Mutations in a minibinder against a mismatch-specific DNA-glycosylase

The target was a mismatch-specific DNA-glycosylase from Micrococcales.

Target sequence: MTVLPDHLAPGLRVVFCGTAPGLISAARGHYYAGPGNRFWPFLHEAGFVPERLEPTADARVTEHGIGLTDLVKTMAQSHDKGLPYDVPRLEAAITQHRPRWLAFTSKEAGKAAARHLGERPPGLGEQDWTFGGAQVFVLPSPSGRNQGRASYDGRPTRLEWWRELAVLARQREE

Starting binder sequence: SSSGSRAVEVLREGIELLKRLGFSDEEIDEVLFAVDAAVYGLRNEEEIILAILRTVLEAIERHERERQ

Here is the predicted structure of the unmutated complex.
């Protein structure tokens, strides 16, 4: 019972991973399709894609070197508490597809992965640990409900974190 | 059935009903904004379903009044 399918391919620049789809995204059948969600605007404004994509284009993100997945594939929820995070499944998927970056779209998602590895709860930004061979970045949630500046770890906007990841993802391996 | 799957189906059917009743895409987006607010933090699937149904029904009633 998969609520939203993974959009993955080998060798992506960045795979974005949240906790679980919200009810609206699930009912619409597309990632980050809830009202007020800034995922798609941030993806464009930070420079991951050349033009603003609509949620209905989520399956085509792999054409831009981007992947989409969630920790919970089997439930949609109106909140993050008590979700059955399937971190081993994520680890297998990342190991298989070998993206350069794994970007968690919330501290809660990053925390689940860190706990699985025995790491401390992460702050936003680049992490000093890898997951399934990928470098790890933690983003502030793009949800319209994430309006409090306190969750931005001292930066004035969420977009600044998205821009930092975009810079890192453009850097080529030597 | 897993938690949230009936609520998703109810919401999907509600969206289709709004379309059949002549709601524009913008009007549907406004209803979905209200649904999101109404279900926020609820954990019981029956409460979530009732919040969805109340919000959709209230939107239909308002839409009918504005057409009168």

All structures and binding effects described here were computed, and none were measured.

The first design combined L32F, D36E and I48V, which appeared to compromise predicted binding. The binder's Asp36 had formed a salt bridge and a backbone hydrogen bond with the target's Arg145, whereas the longer glutamate lost both and lay against target Pro35. That loss may have outweighed the reach of Phe32, which added target Arg28 and Pro35 to leucine's contact with Ile24. Binder position 48 stayed peripheral.

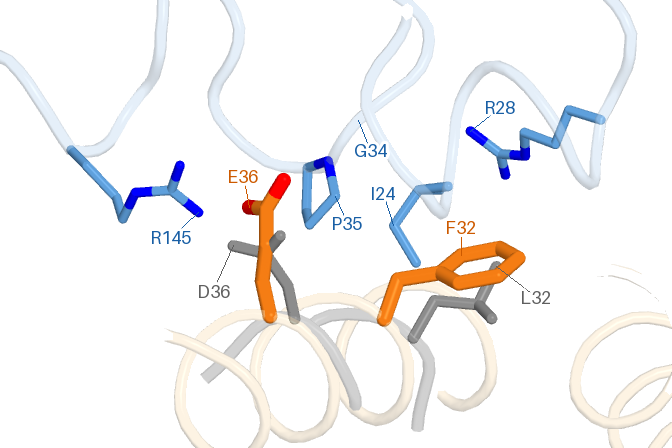
D36E and L32F, with old side chains in gray, new ones in orange, and target Ile24, Arg28, Pro35 and Arg145 in blue. Throughout, dashed lines are the polar contacts of just the one model drawn; the text counts only contacts that most of the models share.

The binder with F33L alone was predicted to bind more avidly than the starting design, and became the best design so far. Both side chains rested on the target's Pro35, but now the binder's Leu32 reached that proline too. The smaller residue probably let the second helix settle more snugly against this loop.

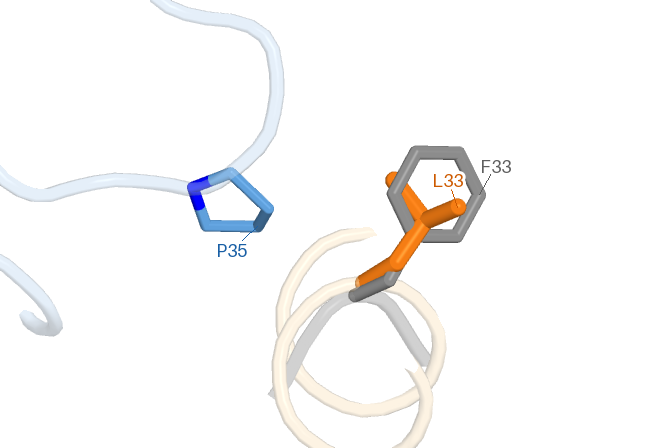
F33L beside the target's Pro35.

Swapped into that design, L11M, L32Y and V39L severely impaired modelled binding. Met11 kept leucine's contacts with target Leu23, Ile24 and Ala27, and Leu39 only grazed the target. Tyr32 held target Ile24 but lost Arg28 and Pro35, while the binder's Arg12 and Arg43 also lost contacts, suggesting a general loosening.

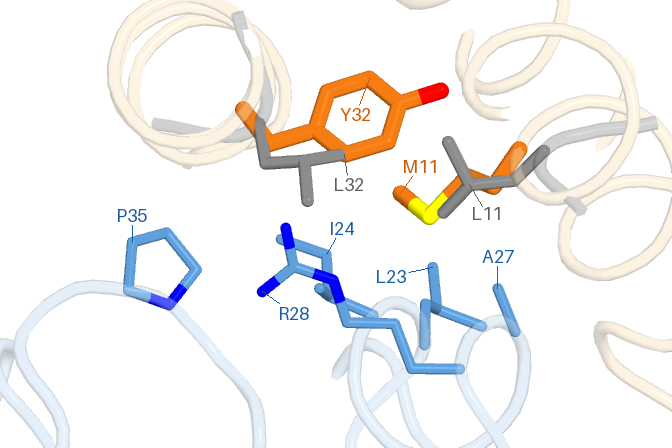
L11M and L32Y with target Leu23, Ile24, Ala27, Arg28 and Pro35.

S3D, L11V and R12L together appeared neutral in the prediction and were not kept. The shorter Val11 no longer reached target Leu23, and Leu12 only brushed target Ala27, where arginine had packed. New backbone hydrogen bonds, from binder Asp3 to target Ala76 and binder Leu42 to target Ser78, may have compensated.

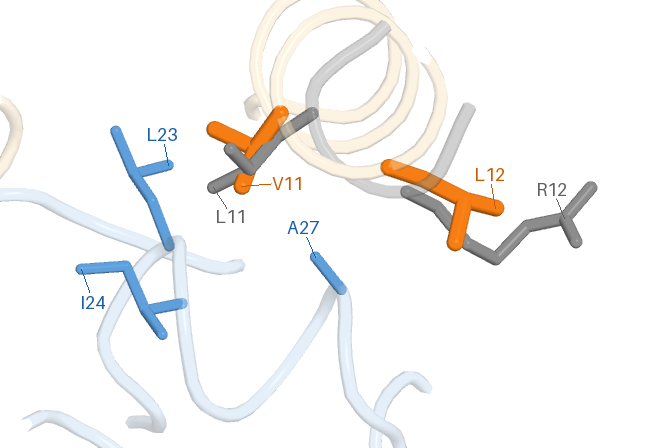
L11V and R12L with target Leu23, Ile24 and Ala27.

With V8A, I15V and L32Q, the binder was expected to bind far less avidly than the best design so far. It could not be placed reliably on the target. Val8 had covered target Ala26 and Ala27, and Leu32 had covered target Ile24, Arg28 and Pro35, so shrinking one and making the other polar plausibly removed too much hydrophobic surface.

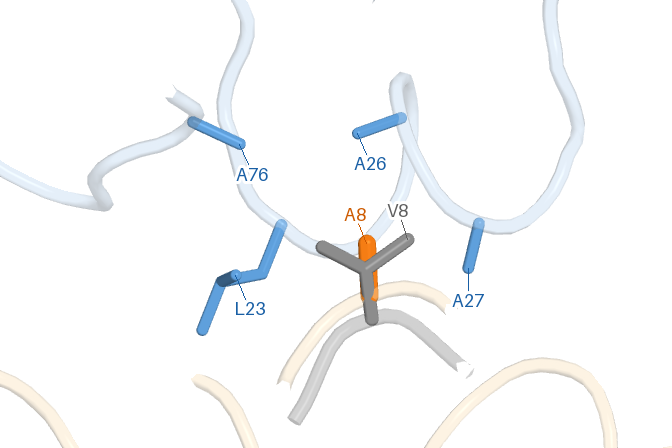
V8A with target Leu23, Ala26, Ala27 and Ala76.

Introduced on its own, L32W left computed binding essentially unaltered, and leucine stayed. The indole kept target Ile24 and Arg28 and exchanged Pro35 for Ala27, while the binder's Val35 replaced its Leu11 against target Ile24. This position evidently had room for a large hydrophobic ring, though it gained nothing from one.

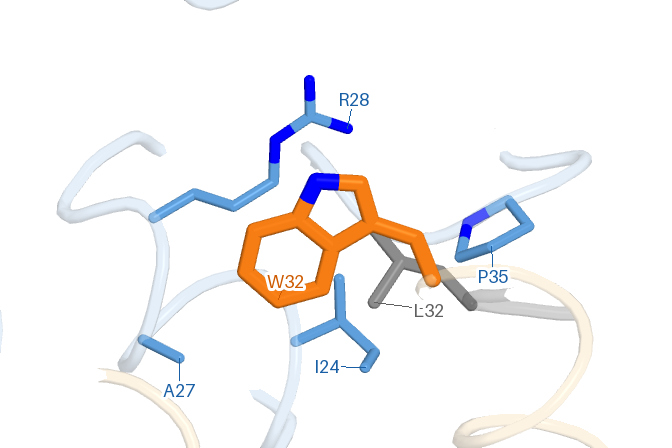
L32W among target Ile24, Ala27, Arg28 and Pro35.

V8W, L11W and R43N appeared to compromise predicted binding badly. Trp8 left target Ala27 and reached Val3, Met75 and Ala76, while Trp11 lost target Ile24 and hydrogen-bonded to the backbone of Leu23. Asn43 retained arginine's contact with target His79. The whole binder shifted, probably because two indoles could not fit where valine and leucine had met the target helix.

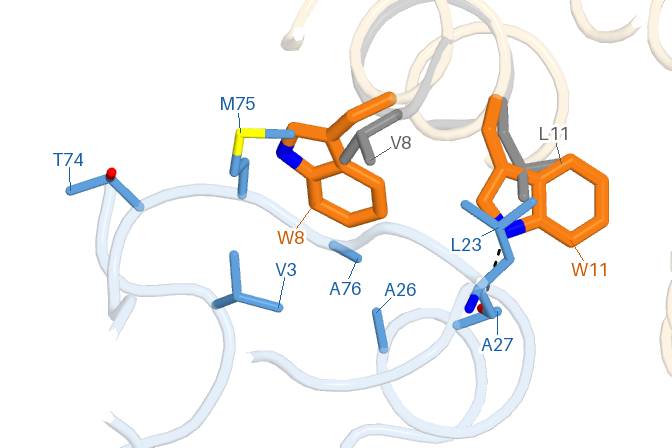
V8W and L11W, with the old binder laid onto the new pose, near target Val3, Leu23, Ala26, Ala27, Met75 and Ala76.

The design carrying L11Y, I15E and Y40D was predicted to bind much less avidly than the best design so far. Yet Tyr11 kept leucine's partners, and Glu15 and Asp40 made new salt bridges to target Arg28 and Arg145, respectively. The binder's Leu32 did come away from target Arg28 and Pro35. Charge pairs pay a price for shedding water, and these may have been a poor exchange for nonpolar packing.

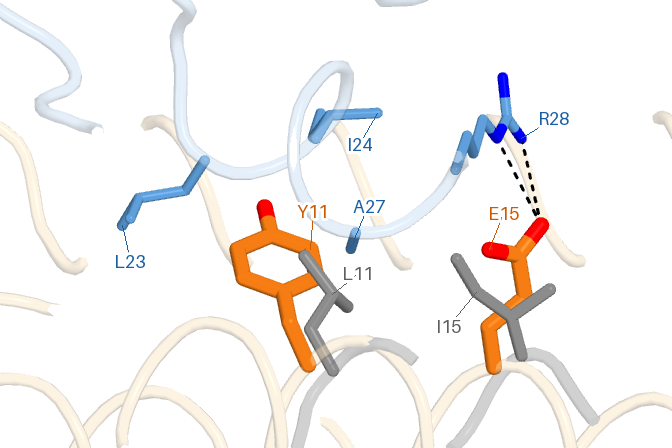
L11Y and I15E with target Leu23, Ile24, Ala27 and Arg28.

Placed in the best design so far, S5A, R12K and A34K boosted modelled binding and were carried forward with F33L. Lys12 lay on target Ala27 as arginine had, and binder positions 5 and 34 made no lasting target contact before or after. Elsewhere, binder Asp29 gained target Pro35, and binder Arg43 gained target Lys81. The contacts offered no clear cause, although alanine may have steadied the first helix.

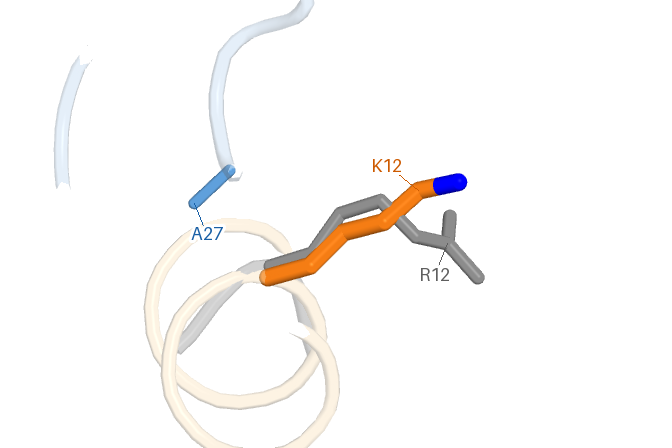
R12K beside the target's Ala27.

In the prediction, V8L, K12L and L32Y appeared to weaken binding. Leu8 added target Val3 to valine's contacts, Leu12 stayed on target Ala27, and Tyr32 traded target Pro35 for Ala27. However, binder Ser3 lost a backbone hydrogen bond to target Ala76, and binder Leu11 lost target Ile24. The added bulk may have unseated these neighbours.

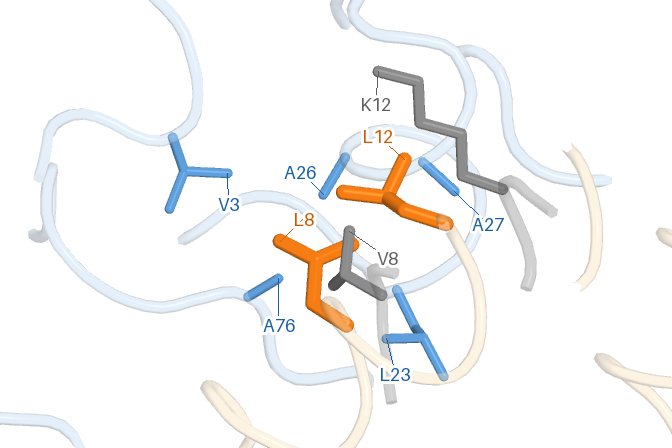
V8L and K12L with target Val3, Leu23, Ala26, Ala27 and Ala76.

The binder with G4N, F23L and D25P was expected to bind more avidly, and all three mutations joined the best design so far. Where Gly4 had only skimmed the surface, Asn4 hydrogen-bonded to the backbone of target Ala76. Binder Val39 also settled on target Leu23, and binder Tyr40 on target Ser78 and His79. The new bond was a plausible contributor, but the binder's Leu23 and Pro25, which had no steady target contact, could have helped by shaping the turn into the second helix.

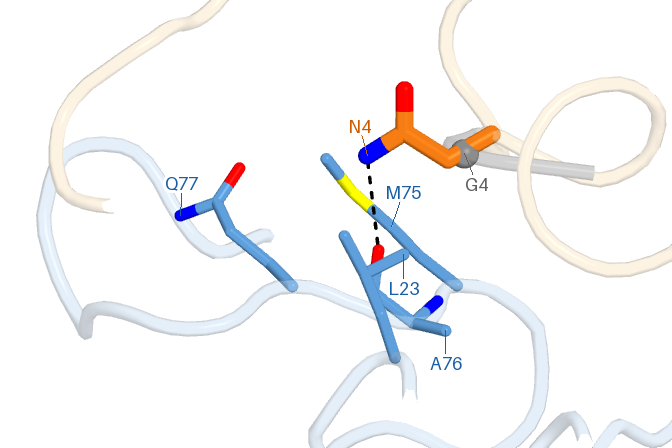
G4N with target Leu23, Met75, Ala76 and Gln77.

Swapped into this new background, K12Q, L33F and D36G impaired predicted binding. Gln12 and Phe33 kept their predecessors' partners, but Gly36 gave up the salt bridge to target Arg145, and the binder's Tyr40 and Arg43 withdrew from target His79. The missing charge, glycine's flexibility within a helix and the reversal of F33L could each have contributed.

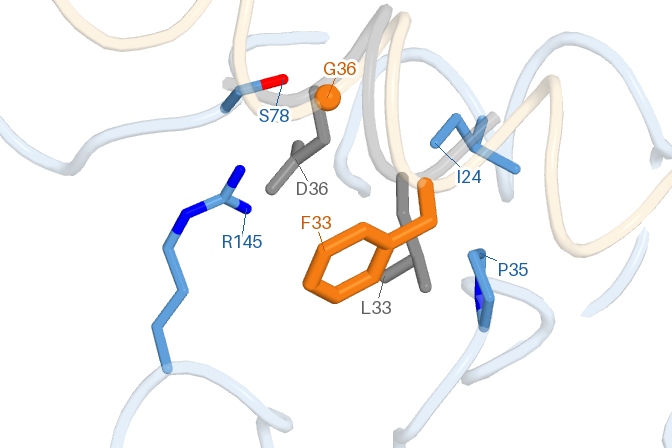
D36G and L33F with target Ile24, Pro35, Ser78 and Arg145.

L11R, D29T and D36A appeared to compromise computed binding severely, and no dependable complex emerged. The mutations put a charge where Leu11 had met target Leu23, Ile24 and Ala27, and removed the carboxylates that had paired with target Arg28 and Arg145. Either change could have been costly.

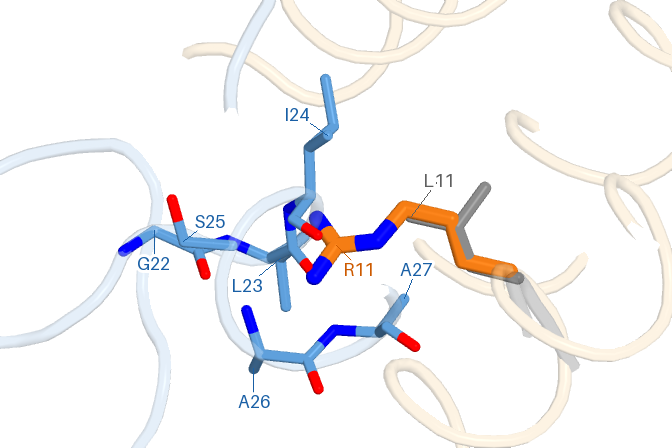
L11R, with the variant laid onto the earlier design's pose, against target residues Gly22 through Ala27.

With S3W, V8F and D29Y, the binder was predicted to bind far less avidly than the best design so far. Its placement was again uncertain. Judging from the old contacts, Phe8 may have crowded target Ala26 and Ala27, Trp3 may have disturbed the backbone pairing with target Ala76, and Tyr29 had no charge to offer target Arg28.

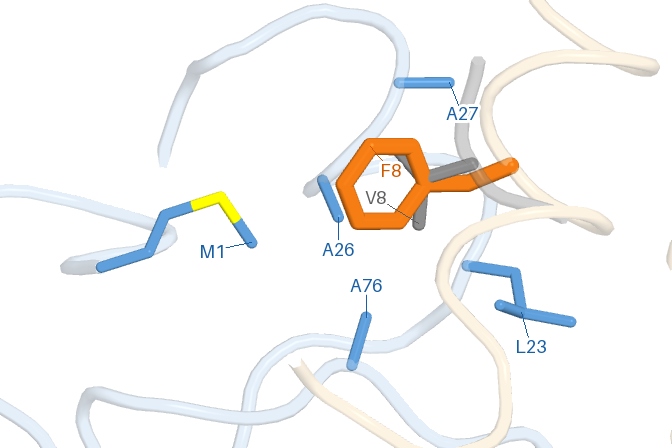
V8F with target Met1, Leu23, Ala26, Ala27 and Ala76.

The single mutation L42N did not appreciably alter modelled binding and was not retained. Leu42's backbone hydrogen bond to target His79 gave way to a glancing contact, while binder Asn4 picked up target Leu23. That bond seemed either dispensable or easily compensated.

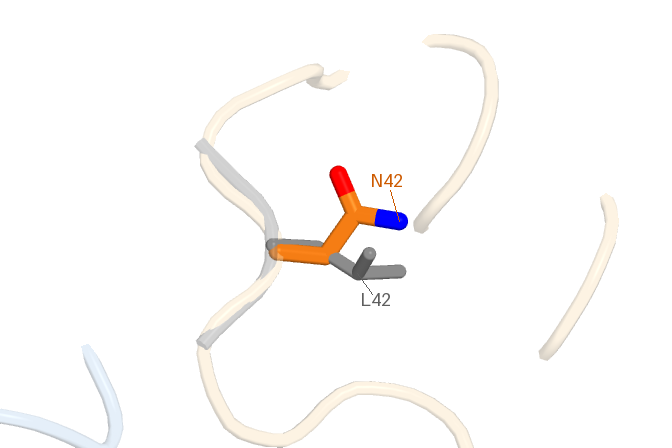
L42N on the binder, with no target residue near enough to be drawn.

S3L, D29V and L32Y appeared to weaken predicted binding greatly. Leu3 touched target Met75 but lost serine's backbone bond to Ala76, and Val29 lost both the salt bridge to target Arg28 and the contact with Pro35. Tyr32 added target Arg28 to leucine's contacts, apparently too little to offset these losses, and binder Leu11 and Tyr40 shed contacts as well.

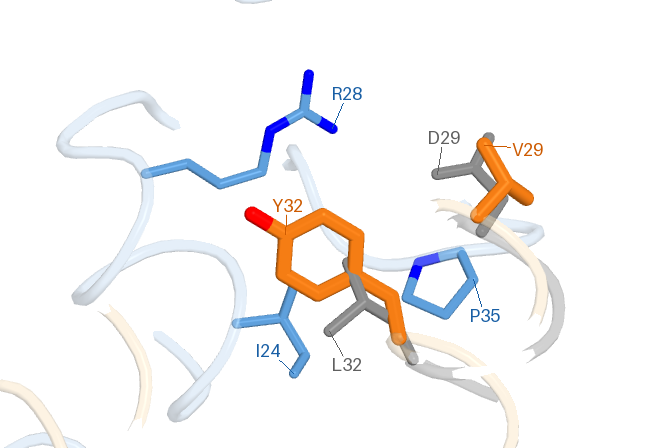
L32Y and D29V with target Ile24, Arg28 and Pro35.

The best design overall carried G4N, S5A, R12K, F23L, D25P, L33 from the F33L mutation, and A34K. It was predicted to bind far better than the starting binder, through a confidently modelled interface.

Final binder sequence: SSSNARAVEVLKEGIELLKRLGLSPEEIDEVLLKVDAAVYGLRNEEEIILAILRTVLEAIERHERERQ

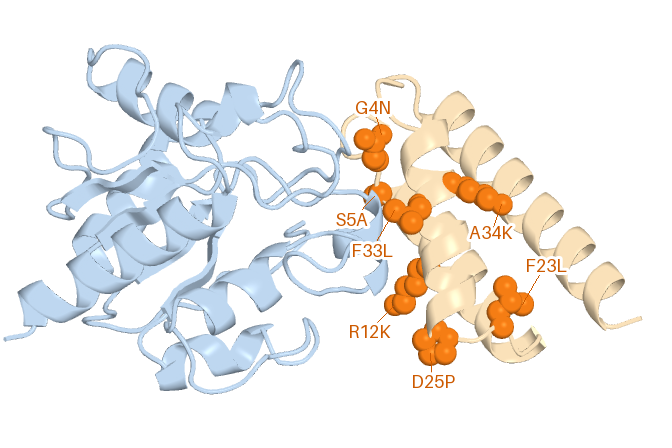
The final complex, with the target in pale blue, the binder in pale orange and side chains that differ from the start as orange spheres.

The predictions favored a binder that covered the target's Leu23, Ile24, Ala26, Ala27 and Pro35 with moderately sized aliphatic side chains: Val8, Leu11, Leu32, Leu33 and Val39. Around that patch, they favored aspartates at binder positions 29 and 36, paired with target Arg28 and Arg145. At the edges, binder Ser3 and Asn4 hydrogen-bonded to the backbone of target Ala76, and binder Tyr40 lay against target Ser78, His79 and Arg145. Only leucine at position 33 was shown to improve the prediction in isolation.

Tryptophan at binder position 32 and asparagine at 42 were tolerated. The changes to avoid, all inferred from combined mutations, were aromatic bulk at 8 or 11, a charge at 11, glutamine or tyrosine at 32, and replacement of either interface aspartate. Designs that added new salt bridges or larger side chains at the expense of the existing packing were not favored.